The binder, an antibody Fv, covers a surface of strands and loops on a DUF5678 domain-containing protein from Comamonadaceae. This surface mixes several arginines, a lysine and an aspartate with aromatic and aliphatic side chains.

Target sequence: MKTEIYHRWRVKNYLGKWITTRYDATEESIRRQHPEAEVVPGTRVERIVPDTPEELMAAMCASHGGGPSPDHK

Starting Fv: VH: EVQLVESGGGLVQPGGSLRLSCAASGYTFSSNGIHWVRQAPGKGLEWVGYNDLGSGSTNYNEKFKGRFTISSDKSKNTAYLQMNSLRAEDTAVYYCSRAGHYTGYDYWGQGTLVTVSS VL: DIQMTQSPSSLSASVGDRVTITCRASQAIIDDLAWYQQKPGKAPKLLIYSADSLQTGVPSRFSGSGSGTDFTLTISSLQPEDFATYYCQEQYDRRETFGQGTKVEIK

Predicted structure:
Amino acid sequence: MKTEIYHRWRVKNYLGKWITTRYDATEESIRRQHPEAEVVPGTRVERIVPDTPEELMAAMCASHGGGPSPDHK
Amino acid sequence: EVQLVESGGGLVQPGGSLRLSCAASGYTFSSNGIHWVRQAPGKGLEWVGYNDLGSGSTNYNEKFKGRFTISSDKSKNTAYLQMNSLRAEDTAVYYCSRAGHYTGYDYWGQGTLVTVSS
Amino acid sequence: DIQMTQSPSSLSASVGDRVTITCRASQAIIDDLAWYQQKPGKAPKLLIYSADSLQTGVPSRFSGSGSGTDFTLTISSLQPEDFATYYCQEQYDRRETFGQGTKVEIK
């Protein structure tokens, strides 16, 4: 498992005004579009995702072979 | 050309469950969060919650305390609001709305009416 | 939780009047505030975001101001199509509380 870290960001718009993003972004992602981005304090969110073949396979098996599933989609 | 269409509203008895859908079109669904907002007859707007499709985070109005669940299916460009243990005070028009990246709720559906009555 | 209080709850005005609606947050929200207009039977429409930024397609007679806890929506010259209910909304963090609304009616 690995951790992806997201925040909300203060960024400059094309008029030079600082605004807050209405989406979560990783630092790597936000810096590509907004190199001057500043973290909004208190908005850290972690997403733990599978990252090894074993973890990916276990996640697939739990959803697929875990008995009857009424999941519509 | 952005469109959001709610469906799944109707009459349900107290204690019942209902699943609302918000079908999105005219933009890249995974690029924007979807918020749910409700409005009881003659009352103001009340934020229900949202799902950020990038981080996967969900946030809920504490008023609903575990009774409502927001989810989405990116393959169908659809967001969902699962409502359980419904009460008469949950009677409202339910809207879904798109969060503009730098703005506010820039596109809204037409709303779907949920009536909780015996 | 952040509570948003609008003032007044309703007002009556004539076409051409300058109308001012205020919104107060229970804690500082920098400039993370939006204003919406709603007409009966319709979904709300975004007017102002980030306290003072005009949404595309919104007439310039609408303006917003404020920061911190106190915010104002102004309609410089009220038009017939502006009779509606107006809501503020905080968008600080991930919580998104609406004010109770202000109904603007024809005098």

All structures are predicted, and each binding outcome is computed from them rather than measured. Numbering is sequential within each chain, not by an antibody scheme. Each step is compared with the parent sequence, the best design up to that point.

## Step 1: Light-chain 53 and 93

Light-chain Ser53→Tyr with Asp93→Gln is predicted to stabilize the complex, and both replacements are carried forward. The old side chains only graze the target. The tyrosine hydrogen-bonds to target Asn13 and lies against Lys17 and Ile19, while the glutamine reaches the backbone of target Pro41 and rests on Thr43. Longer reach probably helps, though either replacement could be responsible.

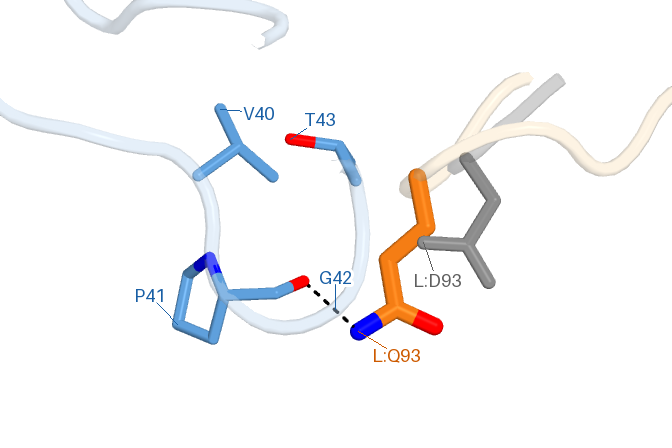
Light-chain Asp93→Gln beside target Pro41 and Thr43, with the old side chain gray, the new one orange and target residues blue. Dashes in these pictures mark polar contacts in a single prediction; some don't hold up in repeat predictions, and the text doesn't count them.

## Step 2: Heavy-chain 52 and 99

Heavy-chain Asp52→Leu and Ala99→Gly leave predicted affinity about the same, so the parent sequence stays. Leucine removes a negative charge near target Asp24 but also a hydrogen bond to that residue's backbone, and these effects may cancel. Glycine gives up only a glancing contact with target Arg22.

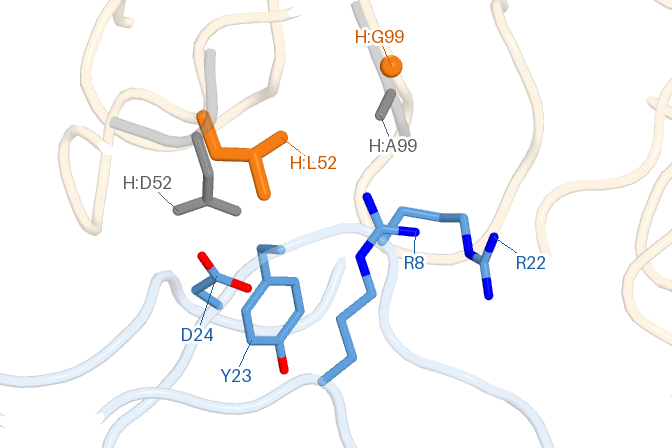
Heavy-chain Asp52→Leu and Ala99→Gly near target Arg8, Arg22 and Asp24.

## Step 3: Heavy-chain 100, light-chain 31

With heavy-chain Gly100→Tyr and light-chain Asp31→Trp, predicted affinity decreases sharply. The tryptophan contacts target Arg10, Trp18, Ile19 and Thr20 but forfeits a salt bridge to Arg10. The new tyrosine finds no lasting partner, and nearby heavy-chain Tyr102 loses its hold on target Val11 and Tyr23. The lost charge pair, a disturbed CDR-H3 loop or both may account for the drop.

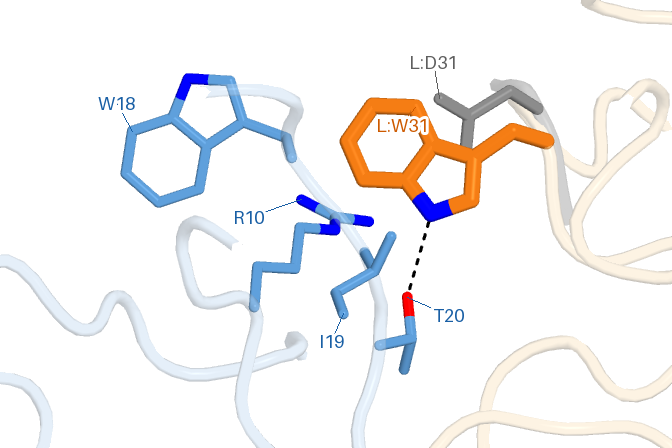
Light-chain Asp31→Trp with target Arg10, Trp18, Ile19 and Thr20.

## Step 4: Heavy-chain 57, light-chain 92

Heavy-chain Ser57→Asp with light-chain Tyr92→Ala underperforms badly in silico. In the parent sequence, the serine hydrogen-bonds to target Asp24, and the tyrosine brushes target Val40 and Pro41. The variant cannot be placed reliably, so repulsion between the aspartates and lost support for CDR-L3 are only possible explanations.

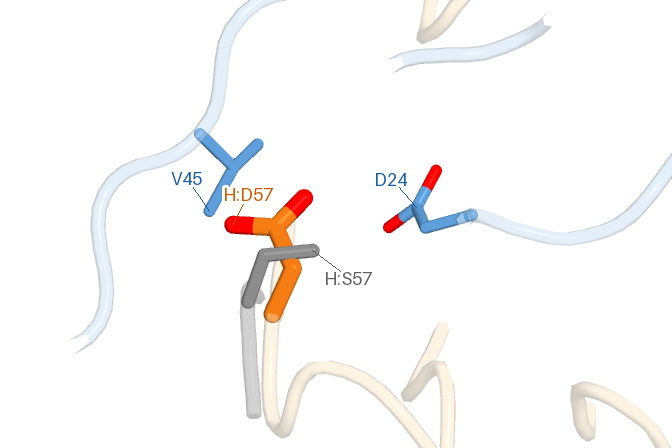
Heavy-chain Ser57→Asp near target Asp24 and Val45.

## Step 5: Heavy-chain 54, light-chain 53

Heavy-chain Gly54→Asn with light-chain Tyr53→Leu outperforms the parent sequence in silico, and both are kept. The asparagine retains a backbone hydrogen bond to target Arg47, adds one to Tyr6 and uses its side chain to bond to the Asp24 backbone. The leucine stays against target Lys17 but lets go of Asn13 and Ile19. The added hydrogen bonds plausibly outweigh that loss, although neither replacement is tested alone.

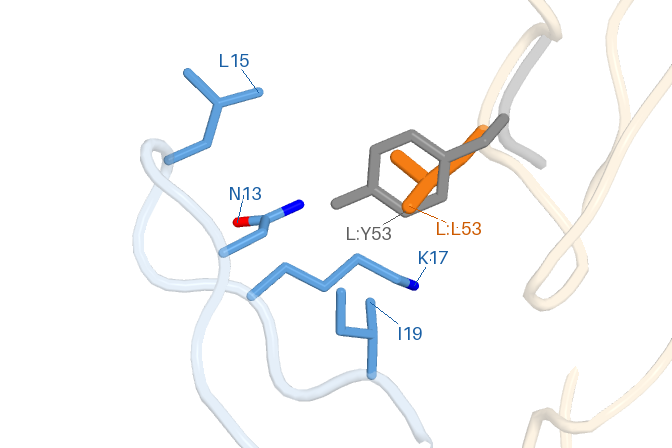
Light-chain Tyr53→Leu with target Asn13, Lys17 and Ile19.

## Step 6: Heavy-chain 55, light-chain 32

Together, heavy-chain Ser55→Gln and light-chain Asp32→Arg are predicted to destabilize the complex severely. The serine hydrogen-bonds to target Asp24, and the aspartate forms salt bridges with target Arg10 and Arg22. No dependable arrangement emerges for the variant, but an arginine between those two positive charges would probably be repelled.

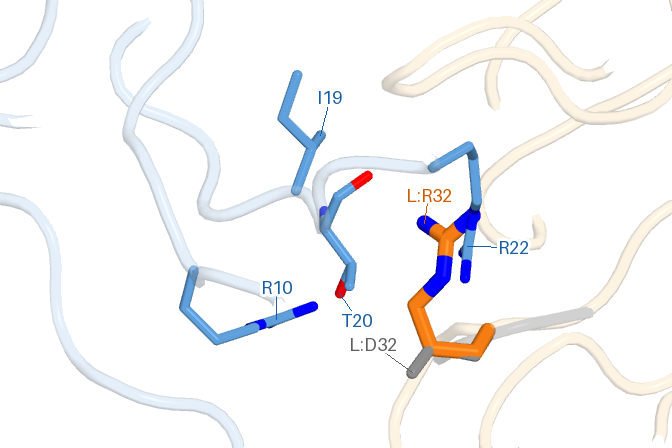
Light-chain Asp32→Arg, overlaid on the parent pose, near target Arg10 and Arg22.

## Step 7: Heavy-chain 50, light-chain 93

After heavy-chain Tyr50→Ala and light-chain Gln93→Trp, predicted affinity decreases. Alanine loses the tyrosine's hydrogen bond to the backbone of target Arg22. Tryptophan still touches target Thr43 but lacks the glutamine's bond to the Pro41 backbone. Either loss could contribute.

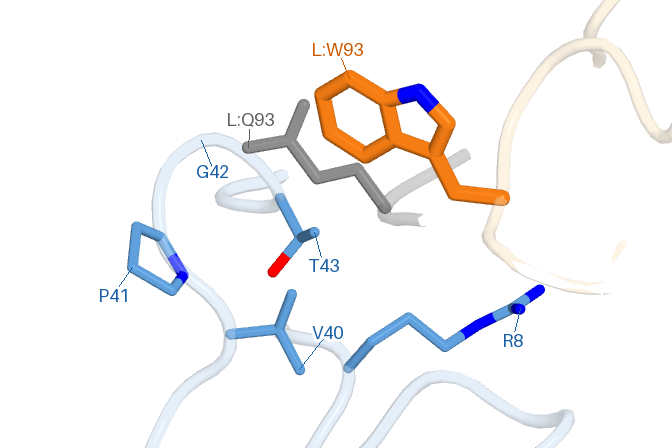
Light-chain Gln93→Trp beside target Pro41, Gly42 and Thr43.

## Step 8: Heavy-chain 50, light-chain 94

The variant with heavy-chain Tyr50→Trp and light-chain Arg94→Glu underperforms by a wide margin in silico, and its binding geometry is uncertain. The original arginine pairs with target Asp24, bonds to the Thr43 backbone and leans on Val45. Glutamate would probably repel Asp24, despite the positive target Arg8 nearby. The bulkier tryptophan may also fit poorly where tyrosine bonds to target Arg22.

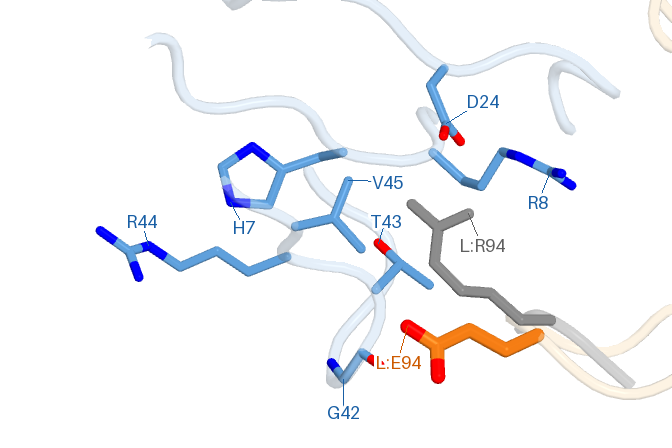
Light-chain Arg94→Glu, overlaid on the parent pose, near target Arg8, Asp24 and Thr43.

## Step 9: Light-chain 50 and 94

Light-chain Ser50→Phe and Arg94→Tyr bring a large decrease in predicted affinity, with no trustworthy model of the complex. Tyrosine, like glutamate, cannot form the salt bridge to target Asp24, which suggests that this pairing matters. Phenylalanine might also disturb the backbone hydrogen bond that the serine makes with target Lys17.

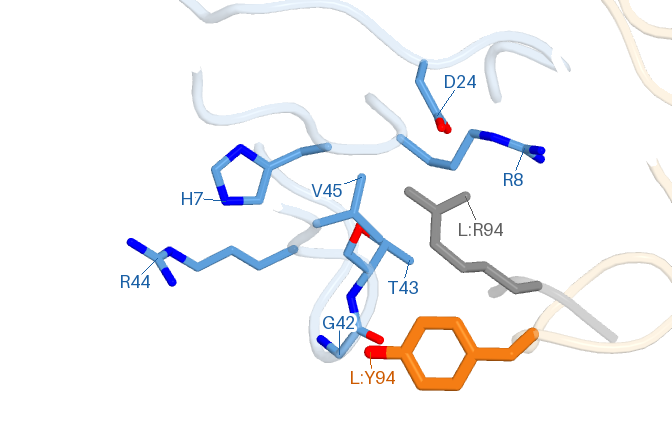
Light-chain Arg94→Tyr, overlaid on the parent pose, near target Asp24, Thr43 and Val45.

## Step 10: Light-chain 30 and 91

Light-chain Ile30→Gln with Gln91→Glu roughly matches the parent sequence in silico and is not adopted. The glutamate keeps the existing contacts with target Arg22 and adds a salt bridge. However, heavy-chain Thr103 loses its hydrogen bond to that arginine, and the new glutamine only skims target Arg10, where isoleucine sits closely. These losses may offset the gain.

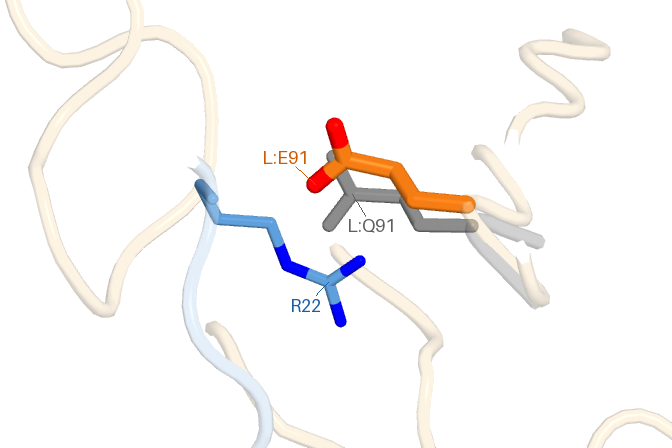
Light-chain Gln91→Glu beside target Arg22.

## Step 11: Heavy-chain 52 and 102

With heavy-chain Asp52→Tyr and Tyr102→Leu, predicted affinity is essentially unchanged, and the parent sequence stands. Leucine keeps contact with target Ile19 and Thr21 but gives up Val11 and the hydrogen bonds to Tyr23 and His34. The new tyrosine may compensate: it removes the like charge beside target Asp24, bonds to the Arg22 backbone and lies against Tyr23.

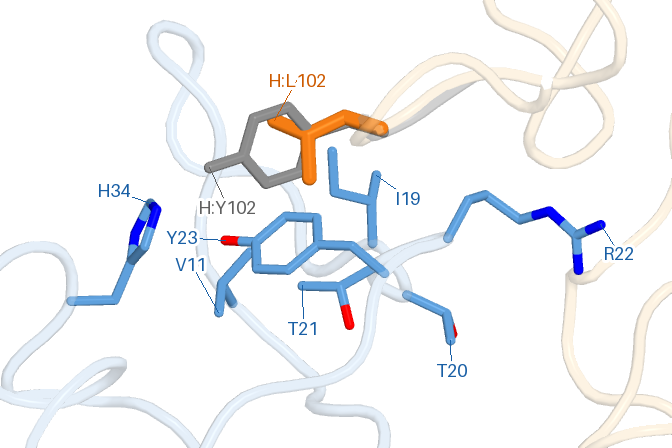
Heavy-chain Tyr102→Leu among target Ile19, Thr21, Tyr23 and His34.

## Step 12: Light-chain 91 and 93

Light-chain Gln91→Tyr and Gln93→Met are about neutral in silico and are not kept. Tyrosine stays against target Arg22 without the earlier backbone hydrogen bond, and methionine exchanges the bond to target Pro41 for contact with Gly42. Target Arg22 switches its salt bridge from light-chain Asp32 to light-chain Glu96, which may cushion the change.

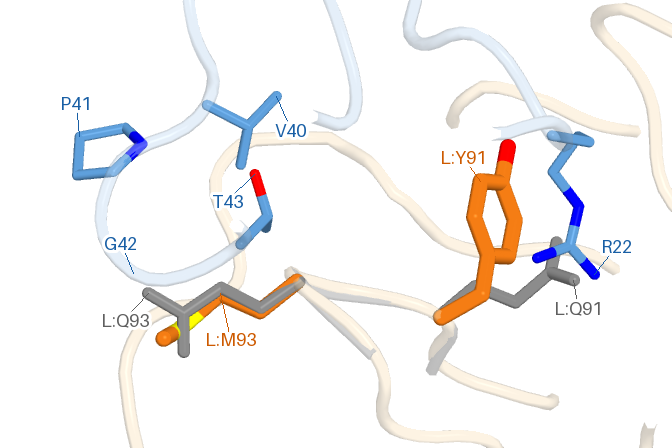
Light-chain Gln91→Tyr and Gln93→Met with target Arg22, Pro41 and Gly42.

## Step 13: Heavy-chain 52, light-chain 32

Heavy-chain Asp52→Arg with light-chain Asp32→Gln is predicted to destabilize the complex greatly, leaving its geometry unresolved. Neutral glutamine cannot sustain the salt bridges to target Arg10 and Arg22, so lost charge pairing is a likely cause, as in step 6. The new arginine could attract target Asp24 but might be repelled by Arg8 and Arg22.

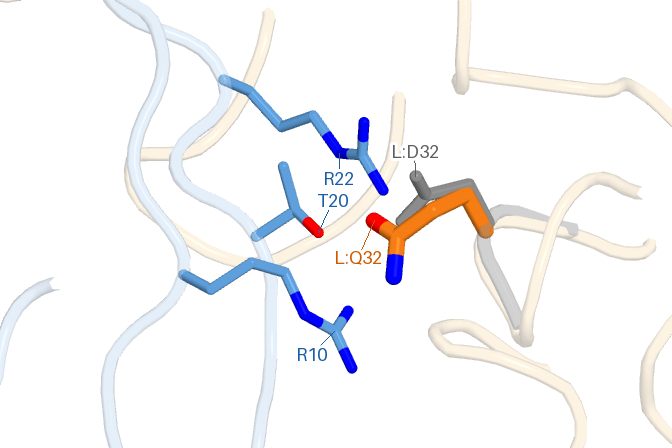
Light-chain Asp32→Gln, overlaid on the parent pose, with target Arg10, Thr20 and Arg22.

## Step 14: Heavy-chain 50 and 102

When heavy-chain Tyr50→Trp accompanies Tyr102→Val, predicted affinity decreases steeply. Tryptophan loses the hydrogen bond to the target Arg22 backbone, and valine reaches only target Ile19 within the broad patch that tyrosine covers. Valine may be too short, but the tryptophan also appears in step 8 and could be the larger problem.

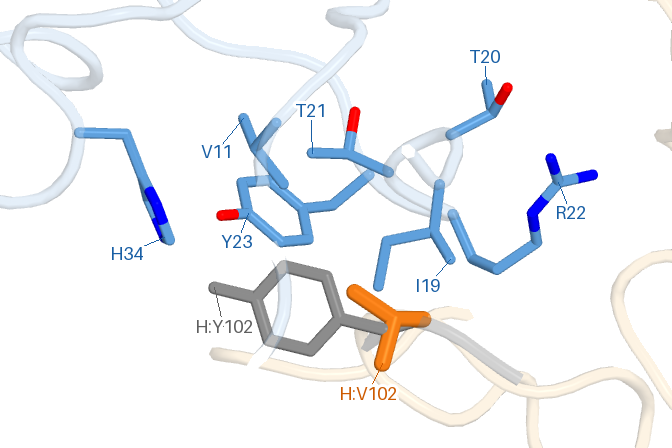
Heavy-chain Tyr102→Val among target Val11, Ile19, Tyr23 and His34.

## Step 15: Heavy-chain 50, light-chain 52

Heavy-chain Tyr50→Ser with light-chain Asp52→Glu performs on a par with the parent sequence in silico and does not replace it. Glutamate preserves the salt bridge to target Lys17. Serine loses the bond to target Arg22, while heavy-chain Asp52 gains a salt bridge to target Arg8. The tyrosine's hydrogen bond thus seems dispensable here, so its loss alone may not explain step 7.

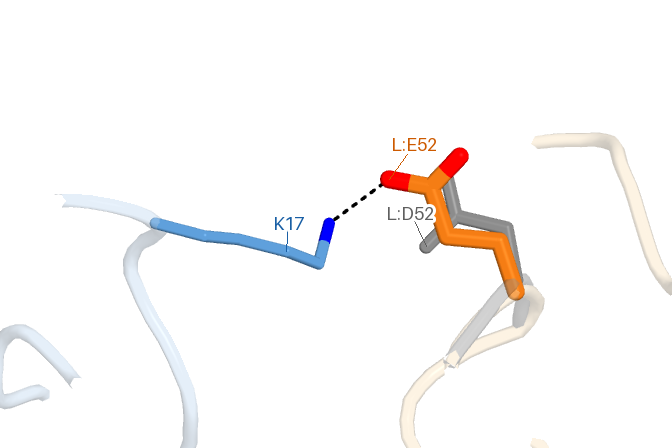
Light-chain Asp52→Glu beside target Lys17.

## Step 16: Heavy-chain 55 and 101

Heavy-chain Ser55→Trp with His101→Ile underperforms in silico. Isoleucine reproduces the histidine's contacts with target Arg22 and Tyr23. Tryptophan spreads over target Tyr6, Arg47 and Val49 but drops the serine's hydrogen bond to Asp24, and heavy-chain Asp52 and Asn54 each lose a hydrogen bond too. Disruption of this CDR-H2 network is the likelier cause.

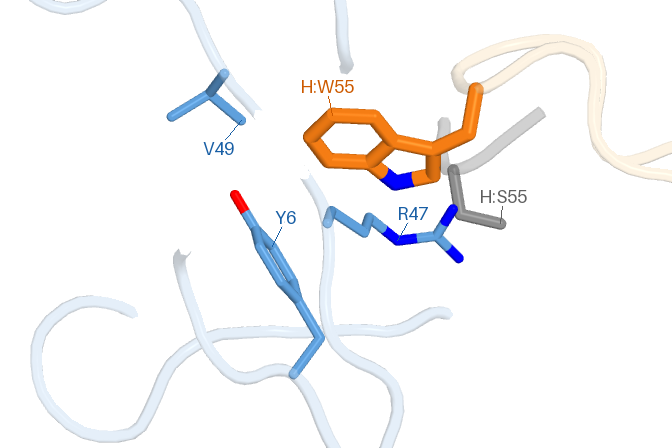
Heavy-chain Ser55→Trp near target Tyr6, Arg47 and Val49, with the parent overlaid on the new pose.

## The resulting design

The best design comes from step 5 and differs from the start by heavy-chain Gly54→Asn and light-chain Ser53→Leu and Asp93→Gln. It far outperforms the starting Fv in silico, and its interface is modelled with confidence.

Final Fv: VH: EVQLVESGGGLVQPGGSLRLSCAASGYTFSSNGIHWVRQAPGKGLEWVGYNDLNSGSTNYNEKFKGRFTISSDKSKNTAYLQMNSLRAEDTAVYYCSRAGHYTGYDYWGQGTLVTVSS VL: DIQMTQSPSSLSASVGDRVTITCRASQAIIDDLAWYQQKPGKAPKLLIYSADLLQTGVPSRFSGSGSGTDFTLTISSLQPEDFATYYCQEQYQRRETFGQGTKVEIK

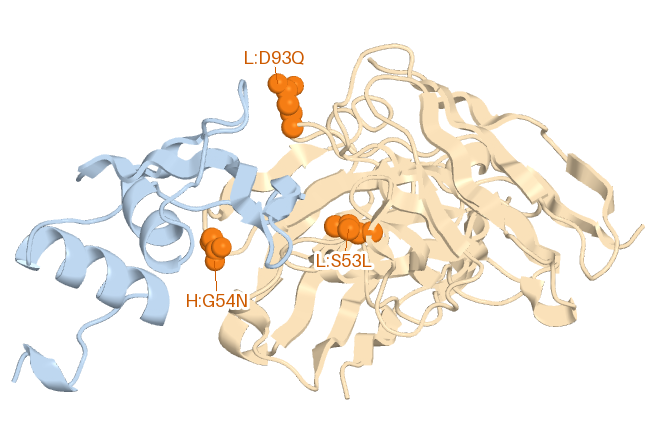
The final complex, with the target pale blue, the binder pale orange and side chains that differ from the start as orange spheres.

## What the predictions favor

Because replacements come in pairs, preferences at single positions are inferences. The predictions favor matched charges on the light chain: acidic residues at 31 and 32 facing target Arg10 and Arg22, aspartate or glutamate at 52 facing target Lys17, and arginine at 94 facing target Asp24. They also favor hydrogen bonds to the target backbone from heavy-chain Asn54 and light-chain Gln93, with leucine or tyrosine at light-chain 53 against target Lys17.

On the heavy chain, small hydroxyl side chains at 55 and 57 suit target Asp24. Tyrosine at heavy-chain 102 covers the patch around target Ile19 and Tyr23, although leucine is tolerated alongside heavy-chain Tyr52.

The predictions argue against removing or reversing the charges at light-chain 31, 32 and 94. They also disfavor designs with an acid at heavy-chain 57, or with added bulk at heavy-chain 50, 55 or 100. Extra contact from a large ring does not appear to repay a lost salt bridge or a broken hydrogen-bond network on this surface.